# Reading mutations in a minibinder against a MaoC dehydratase

The target is MaoC domain-containing protein dehydratase.

Target sequence: MRECFEDIEVGDEQSFGSRDVTREEILEFAERYDPQSFHTDEAAASESLFGGLIASGWHTASMTMRMLVENVFEDSAATGAVGVDELRWPNPVRPGDTLSVHTEVEGTEPWNEGLGLVRSRTTTLNQDDEVVLSMVGLSLYERRDAA

Starting binder sequence: GRGIRMSQQDVLDKKANNERFFEKFKRLAKEAREAGDKEAAAKAEQRKENAANRVNMYENAFKYASKWVASGGKDADFQPFEFGL

Here is the predicted structure of the unmutated complex.
Amino acid sequence: MRECFEDIEVGDEQSFGSRDVTREEILEFAERYDPQSFHTDEAAASESLFGGLIASGWHTASMTMRMLVENVFEDSAATGAVGVDELRWPNPVRPGDTLSVHTEVEGTEPWNEGLGLVRSRTTTLNQDDEVVLSMVGLSLYERRDAA
Amino acid sequence: GRGIRMSQQDVLDKKANNERFFEKFKRLAKEAREAGDKEAAAKAEQRKENAANRVNMYENAFKYASKWVASGGKDADFQPFEFGL
Repeated sequence: MRECFEDIEVGDEQSFGSRDVTREEILEFAERYDPQSFHTDEAAASESLFGGLIASGWHTASMTMRMLVENVFEDSAATGAVGVDELRWPNPVRPGDTLSVHTEVEGTEPWNEGLGLVRSRTTTLNQDDEVVLSMVGLSLYERRDAA
Repeated sequence: GRGIRMSQQDVLDKKANNERFFEKFKRLAKEAREAGDKEAAAKAEQRKENAANRVNMYENAFKYASKWVASGGKDADFQPFEFGL
């Protein structure tokens, strides 16, 4: 069943996903996109404030997005996004962590004749229930009978 | 909020929690090795290493929280990091 804008209500919430984070992918992502020493160099990371290698926050956001696509957007009328609000990385992601996502709809409003805006509080957690990412996703959904 | 706010006591509590995790995973790693379960042993060793690294992280945070309060900062307003970038 296709979930259109009108089917989404404030307070709707879901928990989903199980993504293991490997040391290798942390290094690969960081070397390509965020080559700060505490993301790419074990010795430098060990001497850093973090005490060891951590994933780039942008890597955490990317893994979160994949889980959102697989669990929220793929079978819905979602058709894009206008951005995110309040993006934060409260705790590091480390090699061997397992990530999951919780979402809660905080707001809905019409965007135009064919689209509605959905504001979703998105929280990514590790295996110890610590928050590693928090943001408000700003997603566009088709309205029923659009086009 | 911008980042997690932690008092000096909150930081110490996090450190202590990770000291307990370190001991837990040290024990689980030993048990897994004795049982011949190489995969479980490797996972427990990674969890142990991460716990040790978090202990070091919270030791660093406590030094900064102490400097923050010493310079006139309100203890409950300390933000150790937002650097999990």

Structures and outcomes alike are computed rather than measured, with each effect drawn from comparing how predicted interfaces score.

## Mutant 1

Q: The starting binder is the first template. How does it fare with methionine in place of Gln46, leucine in place of Tyr64 and tyrosine in place of Phe81?

A: Predicted binding is far weaker, so the template stays. In its second helix, Gln46 hydrogen-bonds to target Arg23 and Tyr64 rests against target Leu49, which loop residue Phe81 grazes. Methionine cannot replace that hydrogen bond, but the mutant has no reliable placement, leaving the cause uncertain.

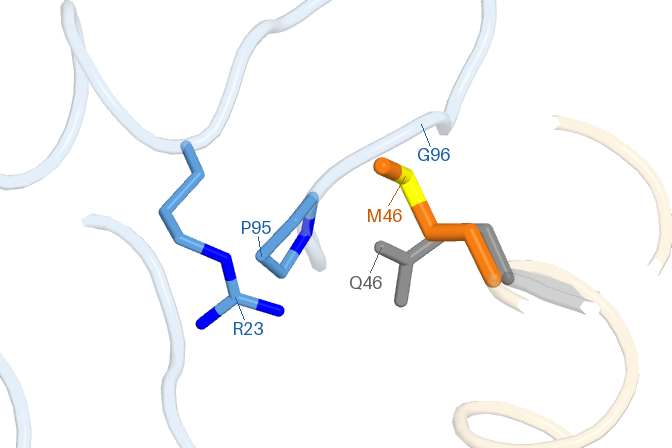
Methionine (orange) in place of Gln46 (gray), with target Arg23, Pro95 and Gly96 (blue). Throughout, dashed lines are the polar contacts of just the one model drawn; the text follows the consensus of the predictions, so the two can differ.

## Mutant 2

Q: What follows from lysine in place of Phe21 and isoleucine in place of Ala61?

A: The calculation favors this pair, and both join the template. Neither original residue has a steady target contact. Lys21, in the first helix, takes over a salt bridge to target Asp128 from binder Arg47, which now hydrogen-bonds to the backbone of target Gly96. Ile61 only brushes target Leu49, so the lysine seems the likelier contributor, though it is not tested alone.

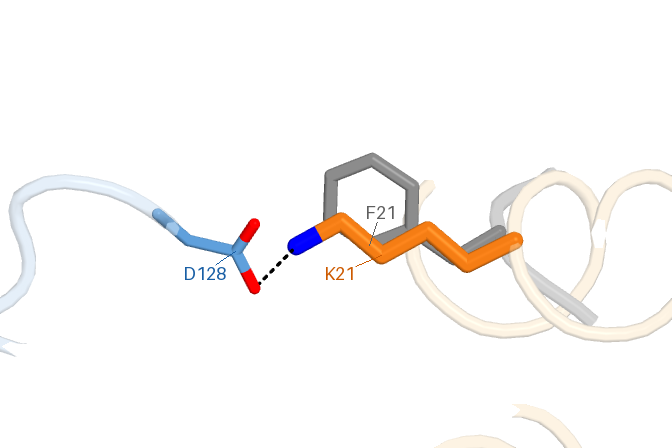
Lysine in place of Phe21, with target Asp128.

## Mutant 3

Q: What is expected of tryptophan in place of Met57 and proline in place of Glu82?

A: They are expected to hurt greatly and are dropped. Met57, in the second helix, fits against target Phe50 and Pro92, while loop residue Glu82 lies against target Arg88. Tryptophan may be too bulky, or proline too restrictive for the loop, but the modelled complex is too uncertain to tell.

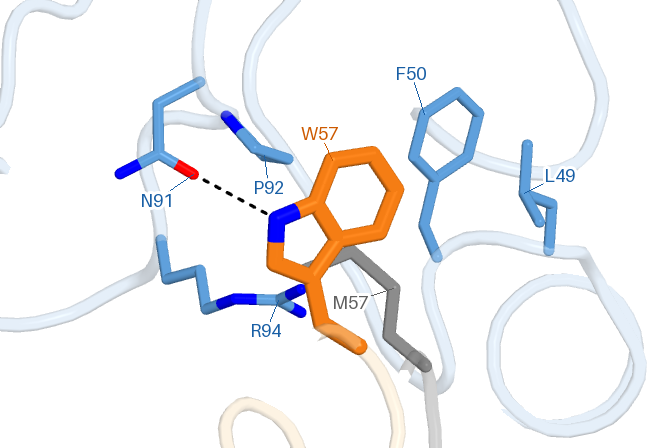
Tryptophan in place of Met57, with target Phe50, Pro92 and nearby residues.

## Mutant 4

Q: How does leucine in place of Asn50, with tyrosine in place of Glu82, compare with the template?

A: It is inferior by the score and is not kept. Asn50, in the second helix, hydrogen-bonds to the backbone of target Pro95. Leucine touches target Arg94, Gly96 and Asp97 but has no polar group for that bond. Tyr82 loses target Arg88, and binder Gln46 loses its bond to target Arg23. New salt bridges from binder Arg54 to target Asp128 and Glu130 apparently do not compensate.

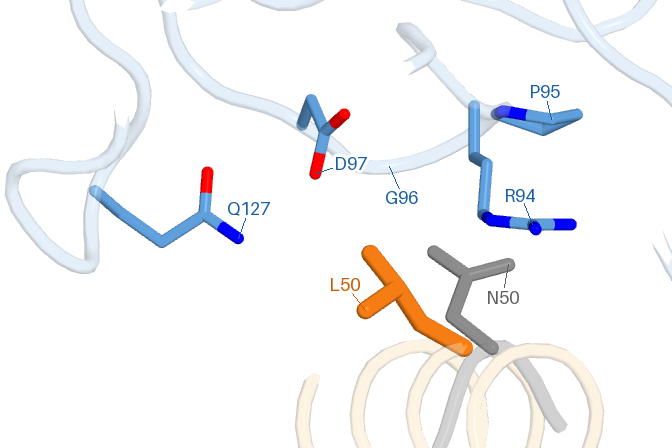
Leucine in place of Asn50, with target Arg94 through Asp97 and Gln127.

## Mutant 5

Q: What happens with methionine in place of Gln46, histidine in place of Asn53 and tyrosine in place of Glu82?

A: Predicted binding is weaker, and the template stands. His53, in the second helix, gains a hydrogen bond to the backbone of target Gly51. However, target Arg23 loses both its hydrogen bond from position 46 and its salt bridge with binder Glu49. Tyr82 again lacks a steady partner, and binder Phe83 leaves target Phe50. These losses plausibly outweigh the gain.

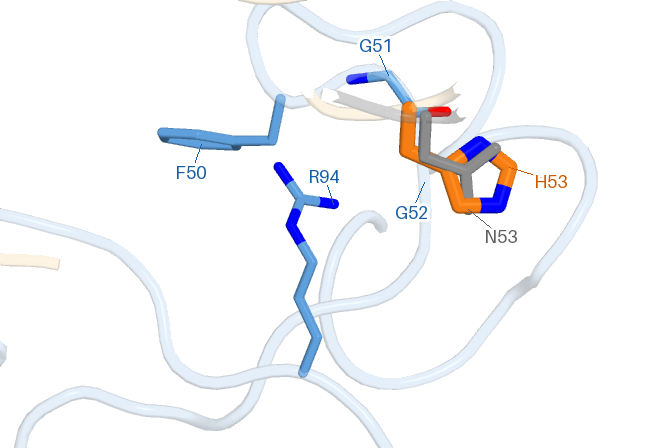
Histidine in place of Asn53, with target Phe50, Gly51, Gly52 and Arg94.

## Mutant 6

Q: What is the effect of aspartate in place of Glu49 and glutamine in place of Leu85?

A: The score is about level, and neither is adopted. The shorter Asp49, in the second helix, gives up the salt bridge to target Arg23 but also escapes the like charge of target Glu42, perhaps an even trade. At the binder's end, Gln85 keeps contact with target Trp89 and loses Trp58, while its backbone hydrogen-bonds to target Gln36 and His39.

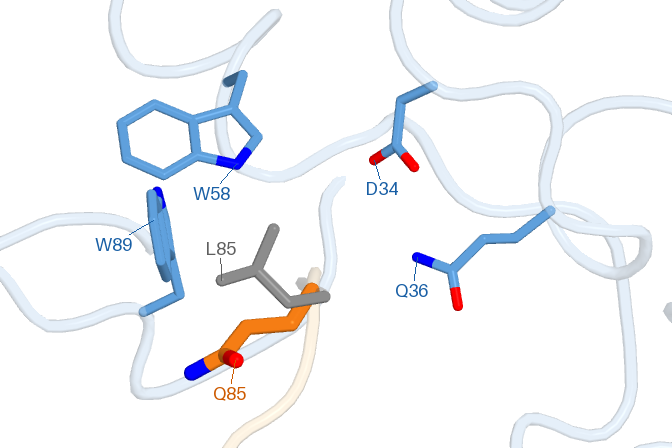
Glutamine in place of Leu85, with target Asp34, Gln36, Trp58 and Trp89.

## Mutant 7

Q: How does the calculation treat phenylalanine in place of Glu49 and glutamine in place of Phe83?

A: They are strongly disfavored and left behind. In the template's tail, Phe83 nestles among target Phe50, Pro90, Asn91 and Pro92 and pairs backbone to backbone with Trp89. Glutamine probably suits this largely nonpolar patch poorly, and Phe49 cannot form a salt bridge with target Arg23. The mutant cannot be positioned with confidence, so either could be responsible.

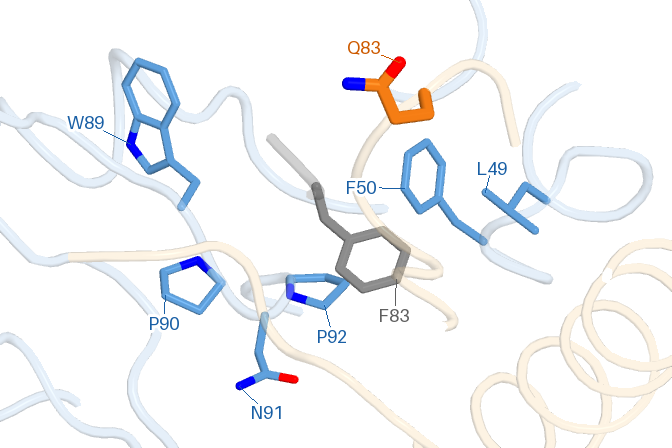
Glutamine in place of Phe83, overlaid on the template's pose, with target Leu49, Phe50 and Trp89 through Pro92.

## Mutant 8

Q: What comes of lysine in place of Asn56 and proline in place of Phe81?

A: Predicted binding is stronger, making this the new template. Asn56, in the second helix, hardly reaches target Gly51. The longer lysine lies against it and hydrogen-bonds to its backbone and to target Ser46. Pro81 preserves contact with target Leu49 and may stiffen the tail. Either or both could contribute.

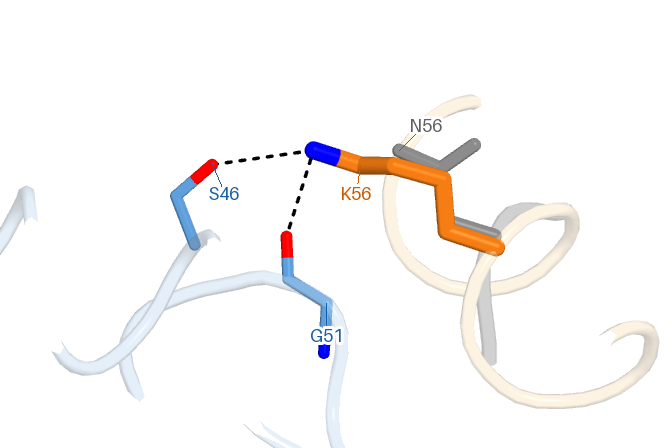
Lysine in place of Asn56, with target Ser46 and Gly51.

## Mutant 9

Q: In the second helix, what do histidine in place of Arg47 and serine in place of Asn53 do?

A: Predicted binding is essentially unchanged, and the template stays. His47 loses arginine's hydrogen bond to the backbone of target Gly96 and only skims Gln127. Ser53 gives up contact with target Gly52 but bonds to the backbone of Gly51, so loss and gain may cancel.

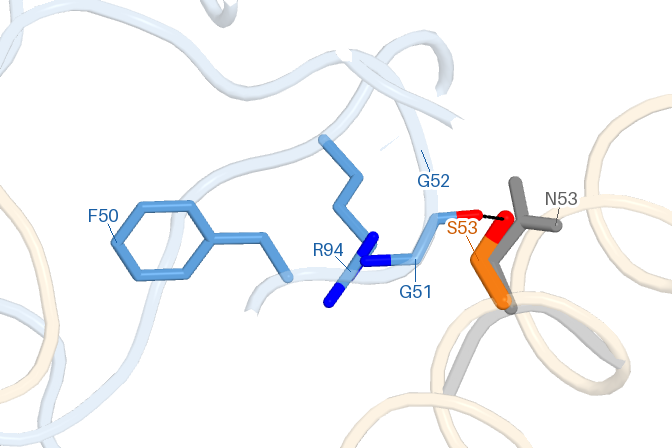
Serine in place of Asn53, with target Phe50, Gly51, Gly52 and Arg94.

## Mutant 10

Q: What about histidine in place of Lys14, glutamate in place of Asn50 and leucine in place of Gly84?

A: This mutant is far inferior by the score and is set aside. Lys14, in the first helix, has no steady target contact. Glutamate cannot donate Asn50's hydrogen bond to the backbone of target Pro95, and leucine may crowd the tail where Gly84 skirts target Gly57, Trp58 and Trp89. Without a trustworthy modelled complex, both ideas remain inferences.

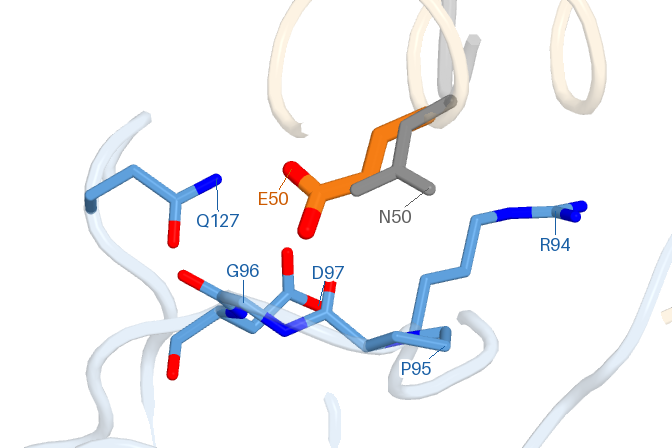
Glutamate in place of Asn50, overlaid on the template's pose, with target Arg94 through Asp97 and Gln127.

## Mutant 11

Q: How does the binder fare with tryptophan in place of Arg47 and histidine in place of Lys56?

A: The pair is expected to hurt and is not carried forward. Trp47 still bonds to the backbone of target Gly96 but loses Gln127. His56 forfeits lysine's hydrogen bonds to target Ser46 and Gly51. As in mutant 8, reach at position 56 may matter, although neither mutant isolates it.

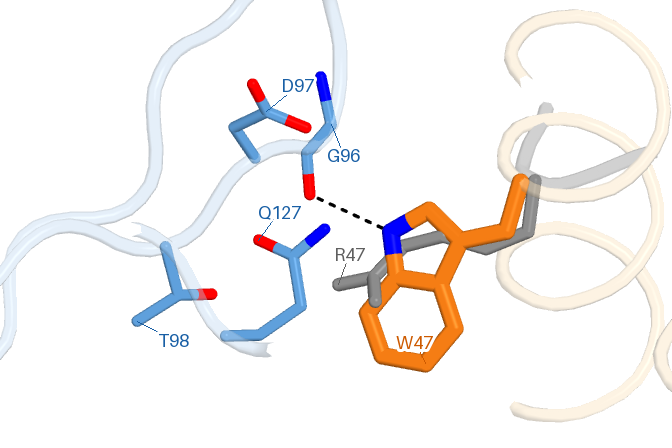
Tryptophan in place of Arg47, with target Gly96, Asp97, Thr98 and Gln127.

## Mutant 12

Q: What is the effect of asparagine in place of Arg54?

A: The mutant is superior by the score and becomes the template. Arg54, in the second helix, presses its positive charge close to target Arg94. Neutral asparagine hydrogen-bonds to that arginine instead, likely turning repulsion into attraction. Binder Lys21 also gains a salt bridge to target Glu130, and binder Glu82 a hydrogen bond to the backbone of target Trp89. Here a single mutation earns the credit.

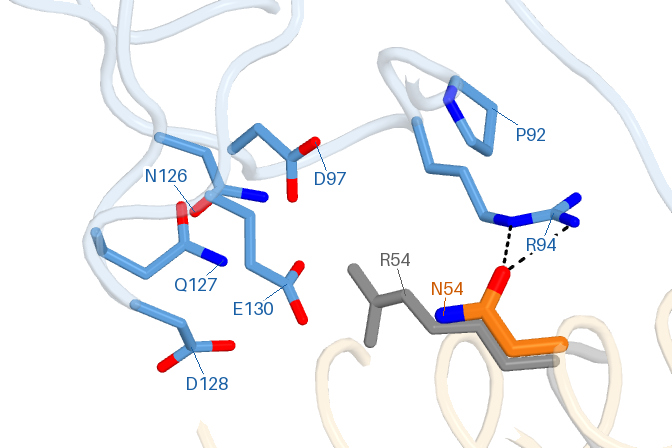
Asparagine in place of Arg54, with target residues including Arg94, Asp128 and Glu130.

## Mutant 13

Q: What follows from aspartate in place of Arg2?

A: The calculation is indifferent, and Arg2 stays. In the binder's opening loop, either residue only grazes target Arg88. Unlike position 54, this one is probably too loosely engaged for its charge to matter.

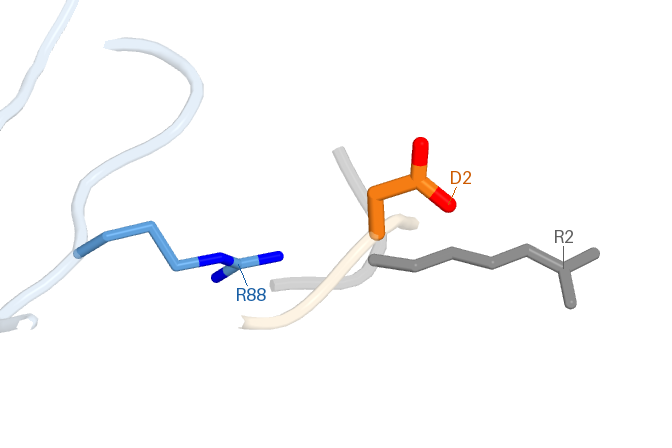
Aspartate in place of Arg2, with target Arg88.

## Mutant 14

Q: What happens with arginine in place of Lys21, alanine in place of Pro81 and aspartate in place of Glu82?

A: Predicted binding is about the same, so the template holds. Arg21 preserves the salt bridges to target Asp128 and Glu130, suggesting that either positive residue serves. Ala81 loses target Leu49, and Asp82 scarcely reaches target Arg88 and Trp89. Possibly offsetting this, binder Arg47 trades its bond to target Gly96 for a salt bridge with Asp128, and the backbone of binder Leu85 bonds to target Gln36.

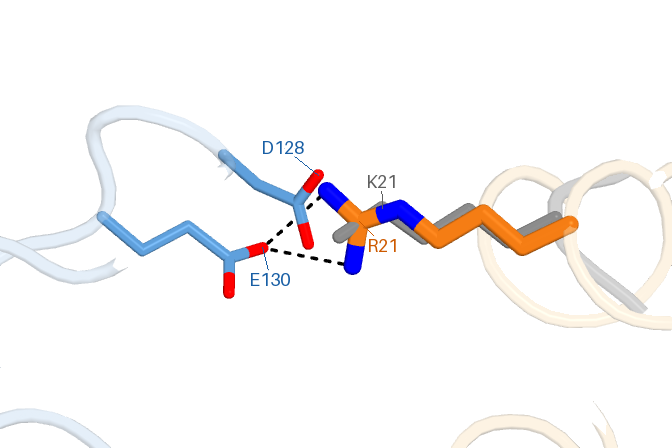
Arginine in place of Lys21, with target Asp128 and Glu130.

## Mutant 15

Q: What is expected of glutamate in place of Asn17, leucine in place of Tyr64 and aspartate in place of Glu82?

A: Together they are expected to help, and all enter the template. The contacts do not explain why. Glu17, in the first helix, sits near the like charge of target Glu130, and Leu64 touches target Leu49 less than tyrosine does. Asp82 rests against target Arg88 and Trp89 and retains the bond to Trp89's backbone, but loses the Arg88 salt bridge.

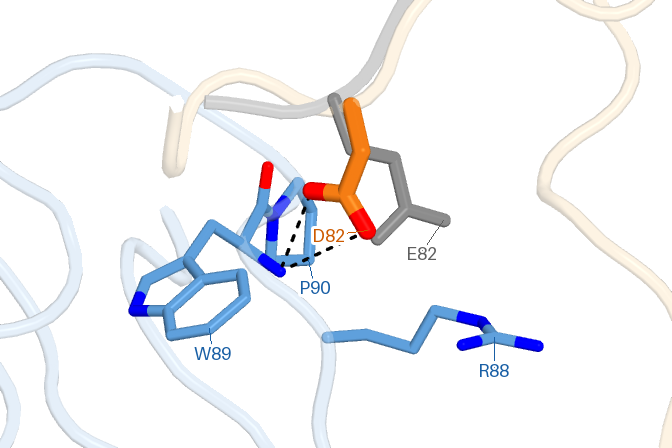
Aspartate in place of Glu82, with target Arg88, Trp89 and Pro90.

## Mutant 16

Q: How does the calculation treat tyrosine in place of Arg47 and lysine in place of Met57?

A: They are disfavored, and neither is kept. Tyr47 bonds to the backbone of target Gly96 but surrenders the salt bridge with Asp128. Lys57 still lies against target Phe50 and Pro92 and adds a hydrogen bond to Asn91, yet holding a charge against nonpolar rings may cost more than that bond returns.

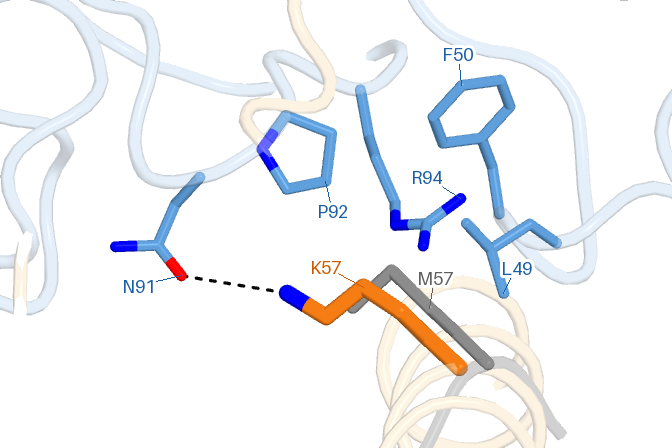
Lysine in place of Met57, with target Leu49, Phe50, Asn91, Pro92 and Arg94.

## What the predictions favor

The best design is mutant 15, which also carries the mutations of mutants 2, 8 and 12. Its predicted binding is far stronger than the starting binder's, and its interface is modelled with confidence.

Final binder sequence: GRGIRMSQQDVLDKKAENERKFEKFKRLAKEAREAGDKEAAAKAEQRKENAANNVKMYENIFKLASKWVASGGKDADFQPPDFGL

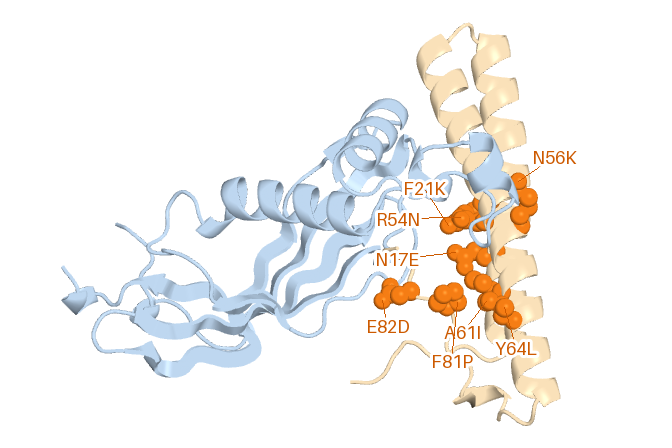
The final complex, with the target pale blue, the binder pale orange and side chains that differ from the start as orange spheres.

The binder's second helix and tail carry most of the modelled interface. Against target Phe50 and Pro92, the predictions favor nonpolar side chains, namely Met57 and Phe83. The tail also anchors through its backbone, with Phe83, Gly84 and Leu85 bonding to target Trp89, Gly57 and His39, respectively.

Around that patch, the predictions favor hydrogen-bonding side chains: Gln46 for target Arg23, Asn50 for the backbone of target Pro95, and the long Lys56 for target Ser46 and Gly51. The clearest preference is for neutral asparagine over arginine at position 54, opposite target Arg94. A positive residue at 21 suits target Asp128 and Glu130, and either acidic residue is accepted at 82, beside target Arg88.

The calculation disfavors mutants that put bulk or charge at 57, remove the ring at 83, enlarge 84, strip the hydrogen bonds from 46, 50 or 56, or place tyrosine or proline at 82. Each of those mutations comes with others, so these are cautions drawn from combinations.